Biochemist: The target is a PepSY domain-containing protein from Alphaproteobacteria, with this sequence: MSTAVFGLFSSFGGLVANAQTSDVEDVKNLLAAQVRDQGHTCDEPQSATKEENLSKPDEEVWDLECEDATYRVKLVPDMAAEIEKIE

The binder is a nanobody that starts as: QVQLQESGGGLVQSGGSLRLSCAASRNLSLHIFMGWYRQAPGNQRELVASINVLDNIYYVDSVKGRFTISRDIAENTVYLQMNSLNPEDTAVYYCKGNMLENGRFRSYWGKGTQVTVSS

Predicted complex (target, then binder):
């Protein structure tokens, strides 16, 4: 295995999407809080995934996976989220 | 409490460039959606470019290849680099952010910055 001395860190200077693991964790926790505020359980949120095929730029649809269920969350400007419990 | 302040507008010749900035008063990681909109006189406000908390990006067809949206989390700022400007880009440009707050996906708008492209 090549050392990370210059190849890896040189690649580190390349442009990668600015999204980071902490950003994914943040959106997961924000969605979980919203789902709970709207009366759902959402035990132990585990992941959040954007559903590209269901999303519009300003009306994104997210699937929030919790231990109890997956919640499909549509974010509509200036409204409460549209939440559908899946499974 | 939440404020968005645009800057960087002005008068520029056709073919020129401008960089718009949108400084946010709250952490950008709380803005699940950030977008640049524009409104020319007599027209409705249209979404030009957007970036979400995961850096998923959208551009309207008329600006693809010419405009670049980006964000700097450390500076709480979203940018719109506008290259190869033409007179049809003349408009007031608005920054919008959305965050989950008090049970709603609330919209926050800046006051706008004028961009004028002369031929």
């Amino acid at each position: 295995m090549s050392t990370a001395v210059f190849g890896l860190f040189s690649s580190f200077g390349g442009l990668v999407a600015n999204a980071q693991t902490s950003d994914v964790e943040d959106v997961k926790n924000l969605l979980a809080a919203q789902v709970r505020d709207q009366g759902h359980t959402c035990d132990e949120p585990q992941s959040a995934t954007k559903e590209e095929n269901l999303s519009k730029p300003d009306e994104e649809v997210w699937d929030l996976e919790c231990e109890d269920a997956t919640y499909r969350v549509k974010l509509v400007p200036d409204m409460a989220a549209e939440i559908e419990k899946i499974e | 409490q939440v404020q968005l302040q645009e800057s960087g507008g002005g008068l520029v010749q056709s073919g020129g460039s401008l960089r718009l900035s949108c400084a946010a008063s709250r952490n950008l990681s709380l803005h699940i959606f950030m977008g640049w909109y524009r409104q020319a006189p007599g027209n409705q406000r249209e979404l030009v470019a957007s970036i979400n908390v995961l850096d998923n990006i959208y551009y309207v067809d008329s600006v693809k290849g010419r405009f670049t949206i980006s964000r700097d989390i450390a500076e709480n700022t979203v940018y719109l680099q506008m290259n190869s400007l033409n007179p049809e880009d003349t408009a007031v440009y608005y920054c919008k952010g959305n965050m989950l707050e008090n049970g709603r996906f609330r919209s926050y708008w800046g006051k706008g910055t004028q961009v004028t492209v002369s031929s």

Where do they meet?

Structural biologist: The site spans a helical stretch of the target, including Val27, Leu30, Leu31 and Gln34, the strand residues Lys50, Glu60, Trp62 and Leu75, and loops at Pro57–Asp58 and Val76–Ala80. Numbering is sequential along each chain and follows no antibody scheme. All structures and outcomes here are computed predictions, not measurements. Each mutant is built on and compared with the reference, the best design so far.

Biochemist: Is the binder's Asp55Ser substitution a gain, a loss or neutral for binding?

Structural biologist: Neutral, as predicted. Neither side chain at this CDR2 position makes a steady contact with the target, which may be why the charge matters little. The starting design remains the reference.

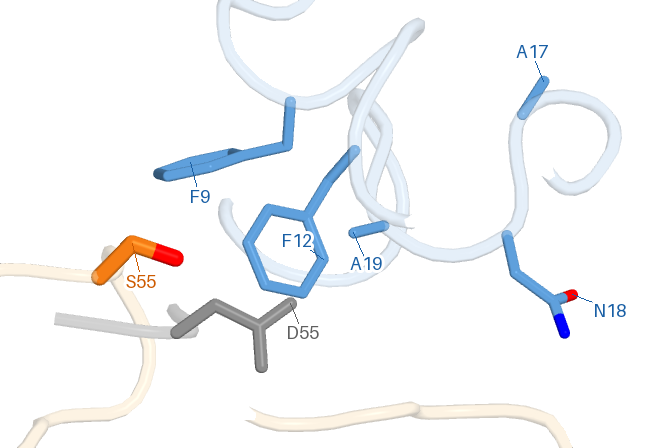
Asp55Ser, with the old side chain in gray, the new one in orange, and target Phe9, Phe12, Ala17, Asn18 and Ala19 in blue. In every panel, a dashed line is a polar contact in that particular model; a bond that most other predictions lack is treated as absent in the text.

Biochemist: True or false: with Ser50Ala, the nanobody no longer binds as well as the reference.

Structural biologist: True, it is predicted to bind far less well. Ser50 in CDR2 only grazes target Pro57, and alanine has no steady contact, while binder Leu100 gains one with target Leu31. These small changes don't explain so large a loss.

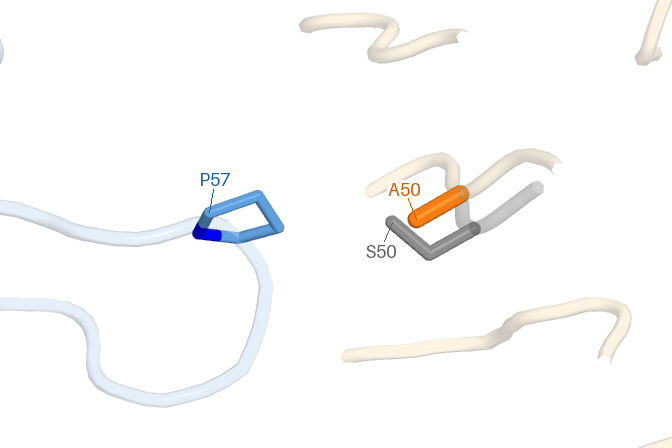
Ser50Ala, shown with target Pro57.

Biochemist: How does Tyr58Phe alter the interaction?

Structural biologist: It leaves the modelled interaction about the same. Either ring at this CDR2 position rests against target Pro57, so the hydroxyl seems dispensable here. The substitution is not kept.

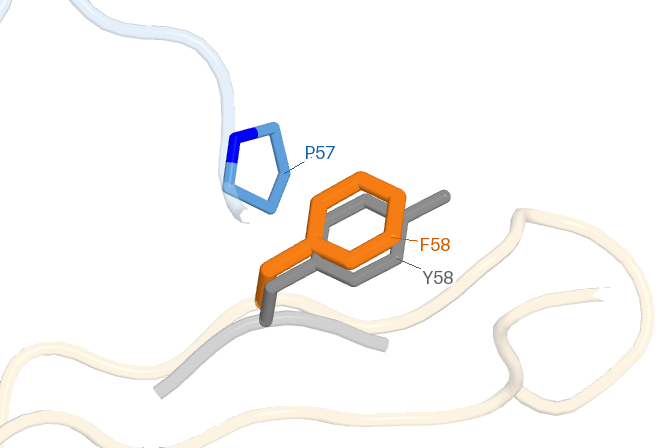
Tyr58Phe, shown with target Pro57.

Biochemist: How does Val53Ser + Asn56Ser + Asn98Arg change recognition of the target?

Structural biologist: Predicted recognition worsens greatly, and the mutant cannot be placed reliably on the target. In the reference, CDR2 Val53 lies against target Val27, Asn56 skims target Lys50 and Glu52, and CDR3 Asn98 brushes target Pro77. Losing a hydrophobic contact or adding a bulky charge could hurt, but no single substitution can be blamed.

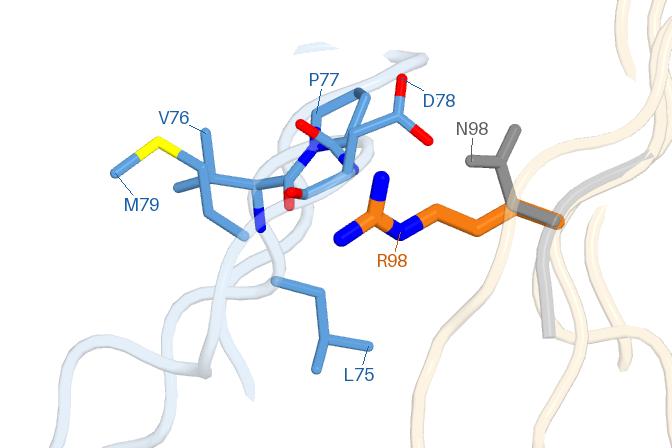
Asn98Arg, with the mutant laid onto the reference pose, beside target Leu75 through Met79.

Biochemist: Evaluate the effect of Asn52Tyr + Arg104Asp + Ser107Asn on affinity.

Structural biologist: Expected affinity falls sharply, with no trustworthy arrangement of the complex. In the reference, CDR2 Asn52 hydrogen-bonds to target Glu60, while CDR3 Arg104 and Ser107 hydrogen-bond to target Asp78, the arginine to its backbone. An aspartate at 104 might be repelled by that acid, though its effect cannot be separated from the others.

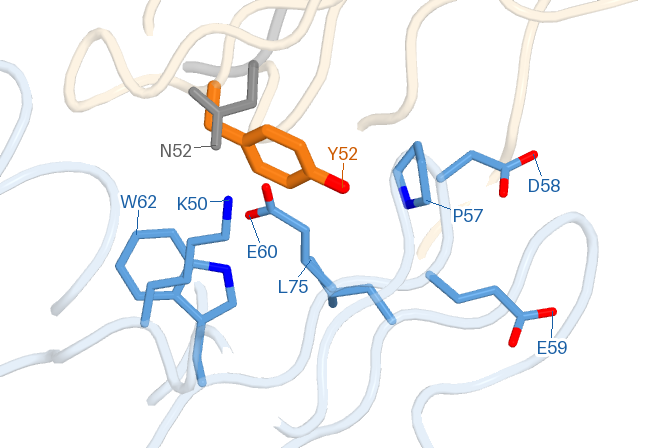
Asn52Tyr, with target residues including Lys50, Pro57, Glu60 and Trp62.

Biochemist: What does Asn52Met do to binding?

Structural biologist: It greatly weakens predicted binding, and leaves the pose too uncertain to read new contacts. Methionine cannot donate the hydrogen bond that asparagine gives target Glu60. A longer, nonpolar side chain probably suits this charged patch poorly.

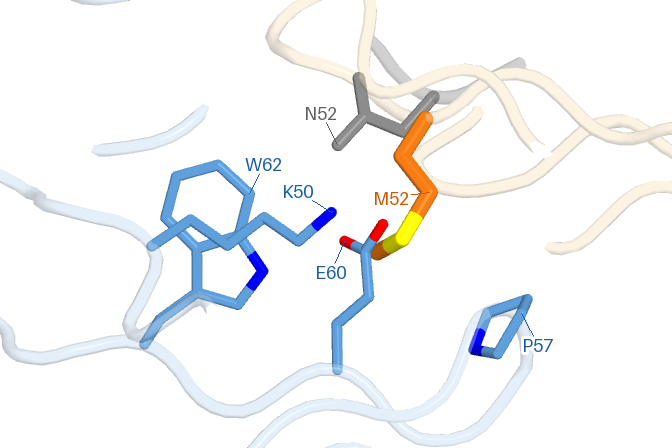
Asn52Met, laid onto the reference pose, with target Lys50, Pro57, Glu60 and Trp62.

Biochemist: Would you label Ile32Phe + Asn52Asp + Arg104Leu a gain, a loss or neutral?

Structural biologist: A predicted gain, and this mutant becomes the reference. In CDR1, Ile32 touches target Leu30 and Leu75; phenylalanine keeps both and also reaches Val27, Leu31 and Trp62, apparently filling the hydrophobic surface between helix and strands. Binder Asp52 trades the hydrogen bond to target Glu60 for a salt bridge with Lys50, although it sits near the like charges of target Glu52 and Glu60. Binder Leu104 gives up the arginine's bond to target Asp78 and lies against Met79 and Ala80.

Elsewhere, binder Val53 reaches target Trp62, binder Asn56 hydrogen-bonds to target Glu52, and binder Lys96 forms a salt bridge with target Asp58. The credit belongs to the substitutions as a set.

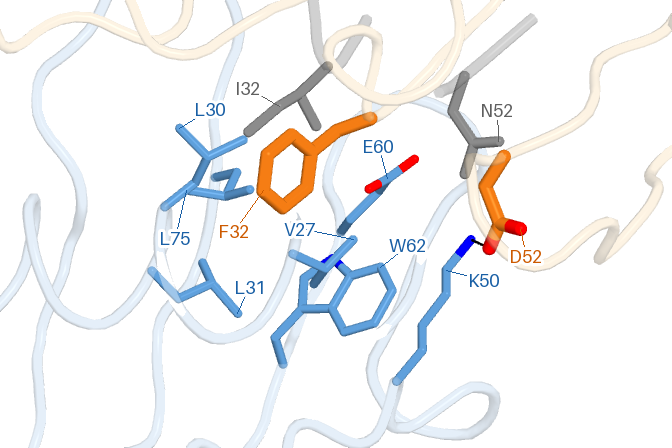
Ile32Phe and Asn52Asp, with target Val27, Leu30, Leu31, Lys50, Glu60, Trp62 and Leu75.

Biochemist: True or false: Ser50Gly makes the nanobody bind less well than this reference.

Structural biologist: False; it is predicted to bind about as well, and the reference stays. The faint touch on target Pro57 disappears, as does binder Leu100's contact with target Leu30. The serine hydroxyl seems unnecessary in this background, which leaves the earlier alanine result unexplained.

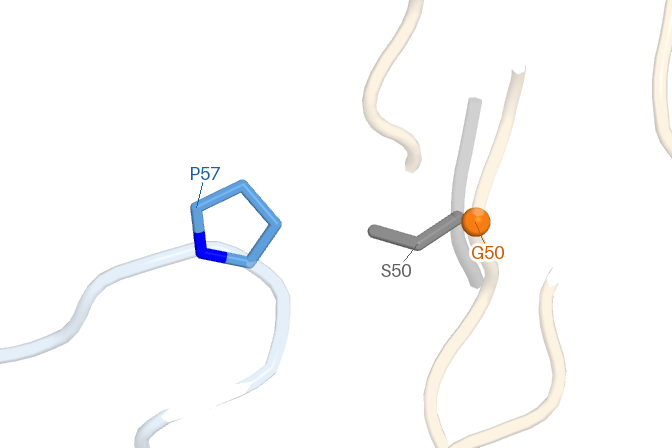
Ser50Gly, shown with target Pro57.

Biochemist: How does Tyr58Phe alter the interaction in the current background?

Structural biologist: The computed interaction is enhanced, and Phe58 joins the reference. Both rings still sit against target Pro57, so the contacts offer no explanation. A substitution that is neutral in one background can evidently fare differently in another.

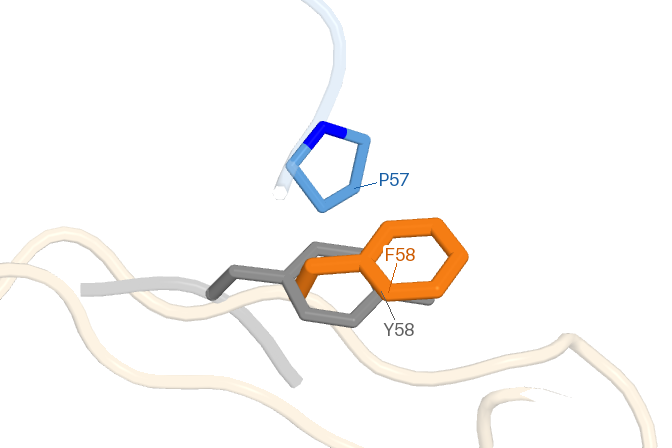
Tyr58Phe beside target Pro57.

Biochemist: How does Gly103Asn affect recognition?

Structural biologist: Modelled recognition worsens. This CDR3 residue keeps its backbone hydrogen bond to target Gln34, and the new side chain adds no contact. Binder Asp52 is no longer close to target Glu52, which hardly explains a loss. Perhaps the loop prefers glycine's backbone freedom.

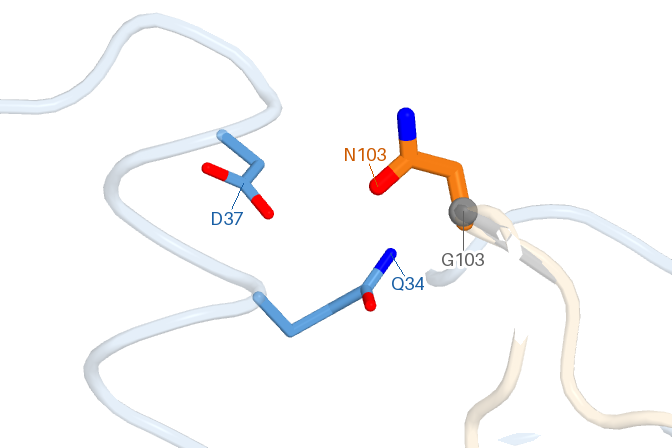
Gly103Asn, with target Gln34 and Asp37.

Biochemist: What is the effect of Val53Ile on affinity?

Structural biologist: Predicted affinity increases, and Ile53 is carried forward. Like valine, it nestles against target Val27 and Trp62, and its extra carbon plausibly fills that hydrophobic space better. The binder's Leu30 now meets the target's Leu30, which binder Leu100 leaves. Binder Leu54 also reaches target Asp23, and binder Asp52 is no longer near target Glu60, possibly easing repulsion.

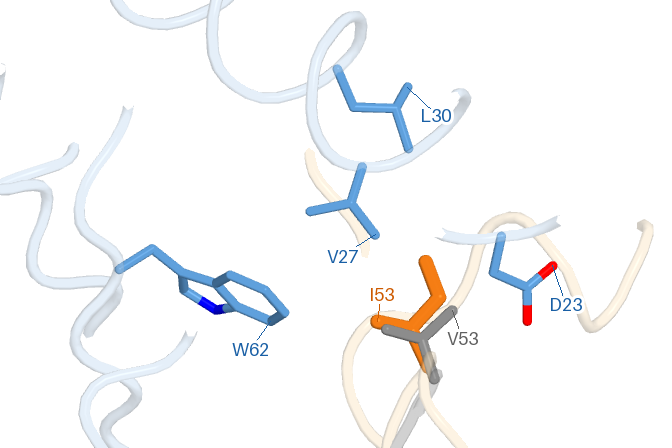
Val53Ile, with target Asp23, Val27, Leu30 and Trp62.

Biochemist: What does Leu104Tyr + Arg106Lys + Ser107Val do to binding?

Structural biologist: It weakens binding greatly in the prediction. Within CDR3, Tyr104 keeps target Met79 but loses Ala80, and Lys106 only brushes target Asp78, as arginine does. Val107 touches target Pro77 and Asp78 and keeps the backbone hydrogen bond, but lacks serine's side-chain bond to Asp78. Framework Tyr37 also loses its hydrogen bond to target Asp58. The missing bonds may matter, but no substitution is isolated.

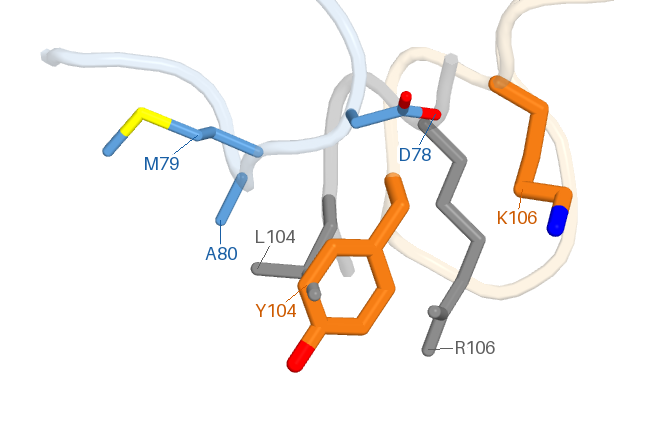
Leu104Tyr and Arg106Lys, with target Asp78, Met79 and Ala80.

Biochemist: Is Ser107Asn alone a gain, a loss or neutral?

Structural biologist: A large predicted loss. Asparagine touches target Pro77 and retains the backbone bond to Asp78, but the side-chain bond goes. Binder Phe105 loses target Pro77, and binder Asn56 loses its bond to target Glu52. Polarity alone seems insufficient: serine's short hydroxyl probably has the reach that this carboxylate needs.

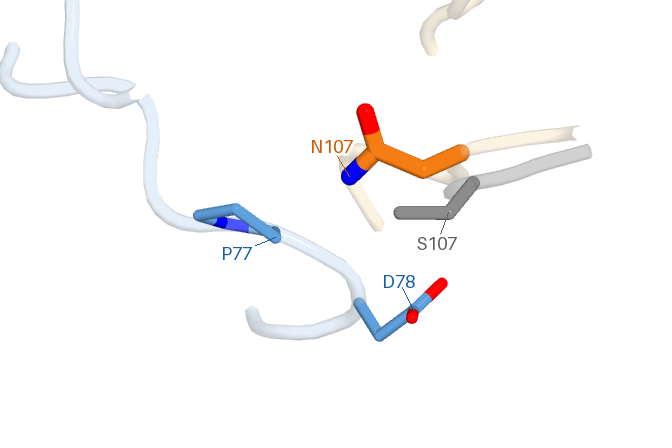
Ser107Asn, with target Pro77 and Asp78.

Biochemist: True or false: Ser29Glu + Phe105Asp + Ser107Asp binds less well than the reference.

Structural biologist: True, far less well by prediction, and no dependable pose emerges. In the reference, CDR1 Ser29 lies at the edge of target Asp23 and Asp26, CDR3 Phe105 covers target Leu75, Val76 and Pro77, and Ser107 bonds to target Asp78. The mutant puts acids near acids and removes a hydrophobic ring, and either change could contribute.

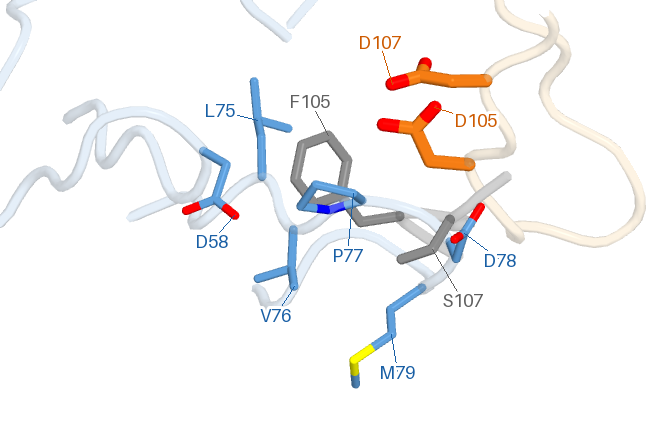
Phe105Asp and Ser107Asp, with target Asp58 and Leu75 through Met79.

Biochemist: State how Phe105Ile alters the interaction.

Structural biologist: The modelled interaction is greatly diminished. Yet isoleucine still touches target Leu75, Val76 and Pro77 and keeps the backbone pairing with Asp78 and Met79. Among other shifts, binder Asn56 loses its bond to target Glu52, while binder Asn98 gains one to target Asp58. The local contacts don't explain the drop, though a broad, flat ring may fit better than a branched chain.

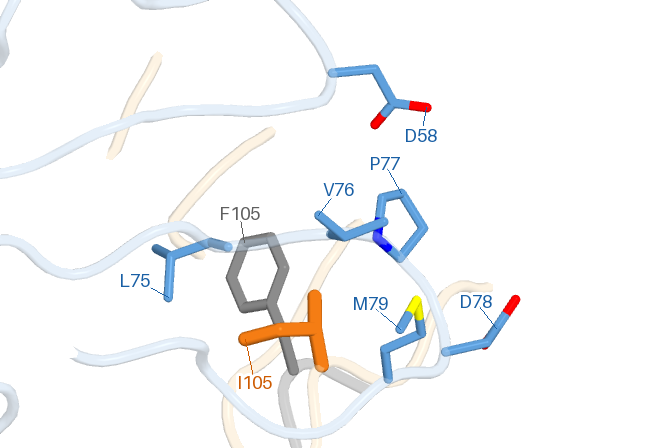
Phe105Ile, with target Asp58 and Leu75 through Met79.

Biochemist: How does Leu100Tyr change recognition?

Structural biologist: Predicted recognition becomes much worse. Tyrosine keeps this CDR3 position's contact with target Gln34 and adds a hydrogen bond to Asp37. However, binder Gly103 loses its bond to target Gln34, binder Asn56 loses its bond to target Glu52, and binder Asp52 comes against target Glu60. The larger residue may win its new bond by disturbing the wider fit.

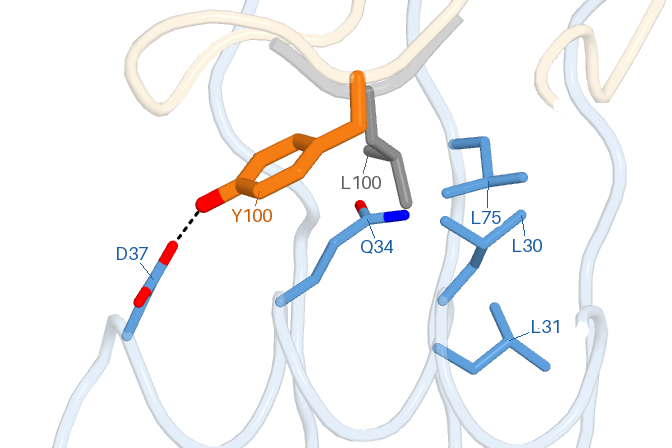
Leu100Tyr, with target Leu30, Leu31, Gln34, Asp37 and Leu75.

Biochemist: Evaluate the effect of Phe33Tyr + Asp52Glu + Lys96His on affinity.

Structural biologist: Computed affinity decreases steeply. In CDR1, Tyr33 keeps target Pro57 but loses Asp58, and in CDR3, His96 loses the salt bridge to that same aspartate. The binder's new Glu52 still pairs with target Lys50 but lies near Glu60. Binder Tyr37, Asn56 and Phe58 lose contacts too, and new hydrogen bonds to target Ser22 do not compensate. Releasing target Asp58 is a plausible cause, though the substitutions cannot be judged separately.

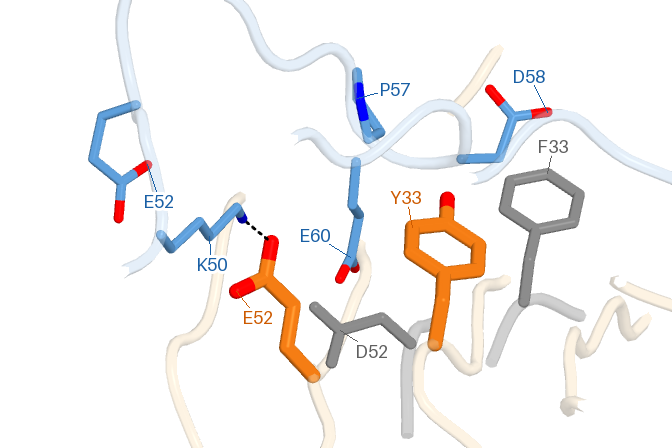
Asp52Glu and Phe33Tyr, with target Lys50, Glu52, Pro57, Asp58 and Glu60.

Biochemist: What does Ser50Leu do to binding?

Structural biologist: It is predicted to weaken binding greatly. Where serine merely grazes target Pro57, leucine presses against Pro57 and Asp58, and the pose shifts. Binder Phe33 and framework Leu47 lose that proline, and the Leu30 residues of binder and target separate. The added bulk appears to displace existing contacts.

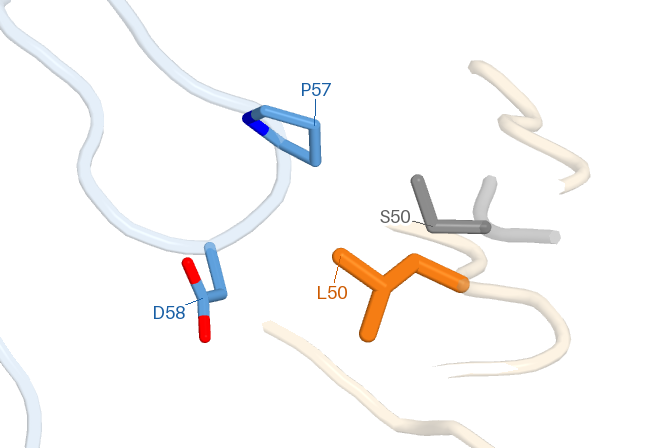
Ser50Leu, with target Pro57 and Asp58.

Biochemist: Is Phe33Val a gain, a loss or neutral?

Structural biologist: A large loss in predicted binding. Phenylalanine lies across target Pro57 and Asp58, whereas valine touches Glu60 instead. Binder Tyr37 loses its bond to target Asp58, and binder Asp52 approaches target Glu60. The ring probably helps seat this target loop.

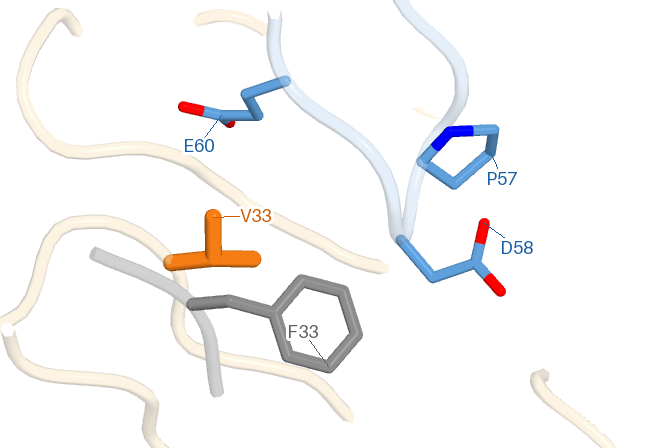
Phe33Val, with target Pro57, Asp58 and Glu60.

Biochemist: Which design is best overall?

Structural biologist: The one carrying Ile32Phe + Asn52Asp + Val53Ile + Tyr58Phe + Arg104Leu. It is predicted to bind far better than the start, with a confidently modelled interface. Its sequence is: QVQLQESGGGLVQSGGSLRLSCAASRNLSLHFFMGWYRQAPGNQRELVASIDILDNIFYVDSVKGRFTISRDIAENTVYLQMNSLNPEDTAVYYCKGNMLENGLFRSYWGKGTQVTVSS

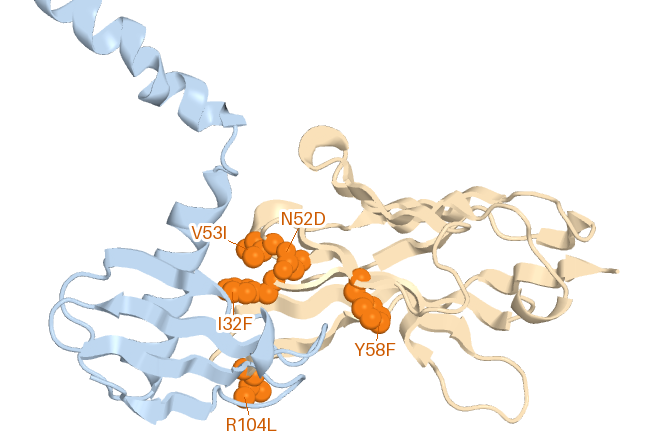
The whole final complex, with the target in pale blue, the binder in pale orange and side chains that differ from the start as orange spheres.

Biochemist: So what does this target want from a binder?

Structural biologist: The predictions favor hydrophobic cover around target Val27 and Trp62, supplied by binder Phe32 and Ile53. At the target's Pro57–Asp58 loop, they favor phenylalanines at binder positions 33 and 58, with Tyr37 and Lys96 engaging the aspartate. Along target Leu75 to Ala80, they favor binder Leu104, an aromatic ring at 105 and serine's small hydroxyl at 107. Binder position 52 seems to suit a short polar or acidic residue near target Lys50, although the support for Asp52, Phe32 and Leu104 comes only from their combination.

They disfavor methionine at binder position 52, branched aliphatic replacements for Phe33 or Phe105, and added bulk at 50, 100, 103 or 107. Even alanine at 50 fares badly, so serine is the cautious choice there. Further acids facing the target's aspartates also look risky, and a new contact seems worth little if it unseats those already in place.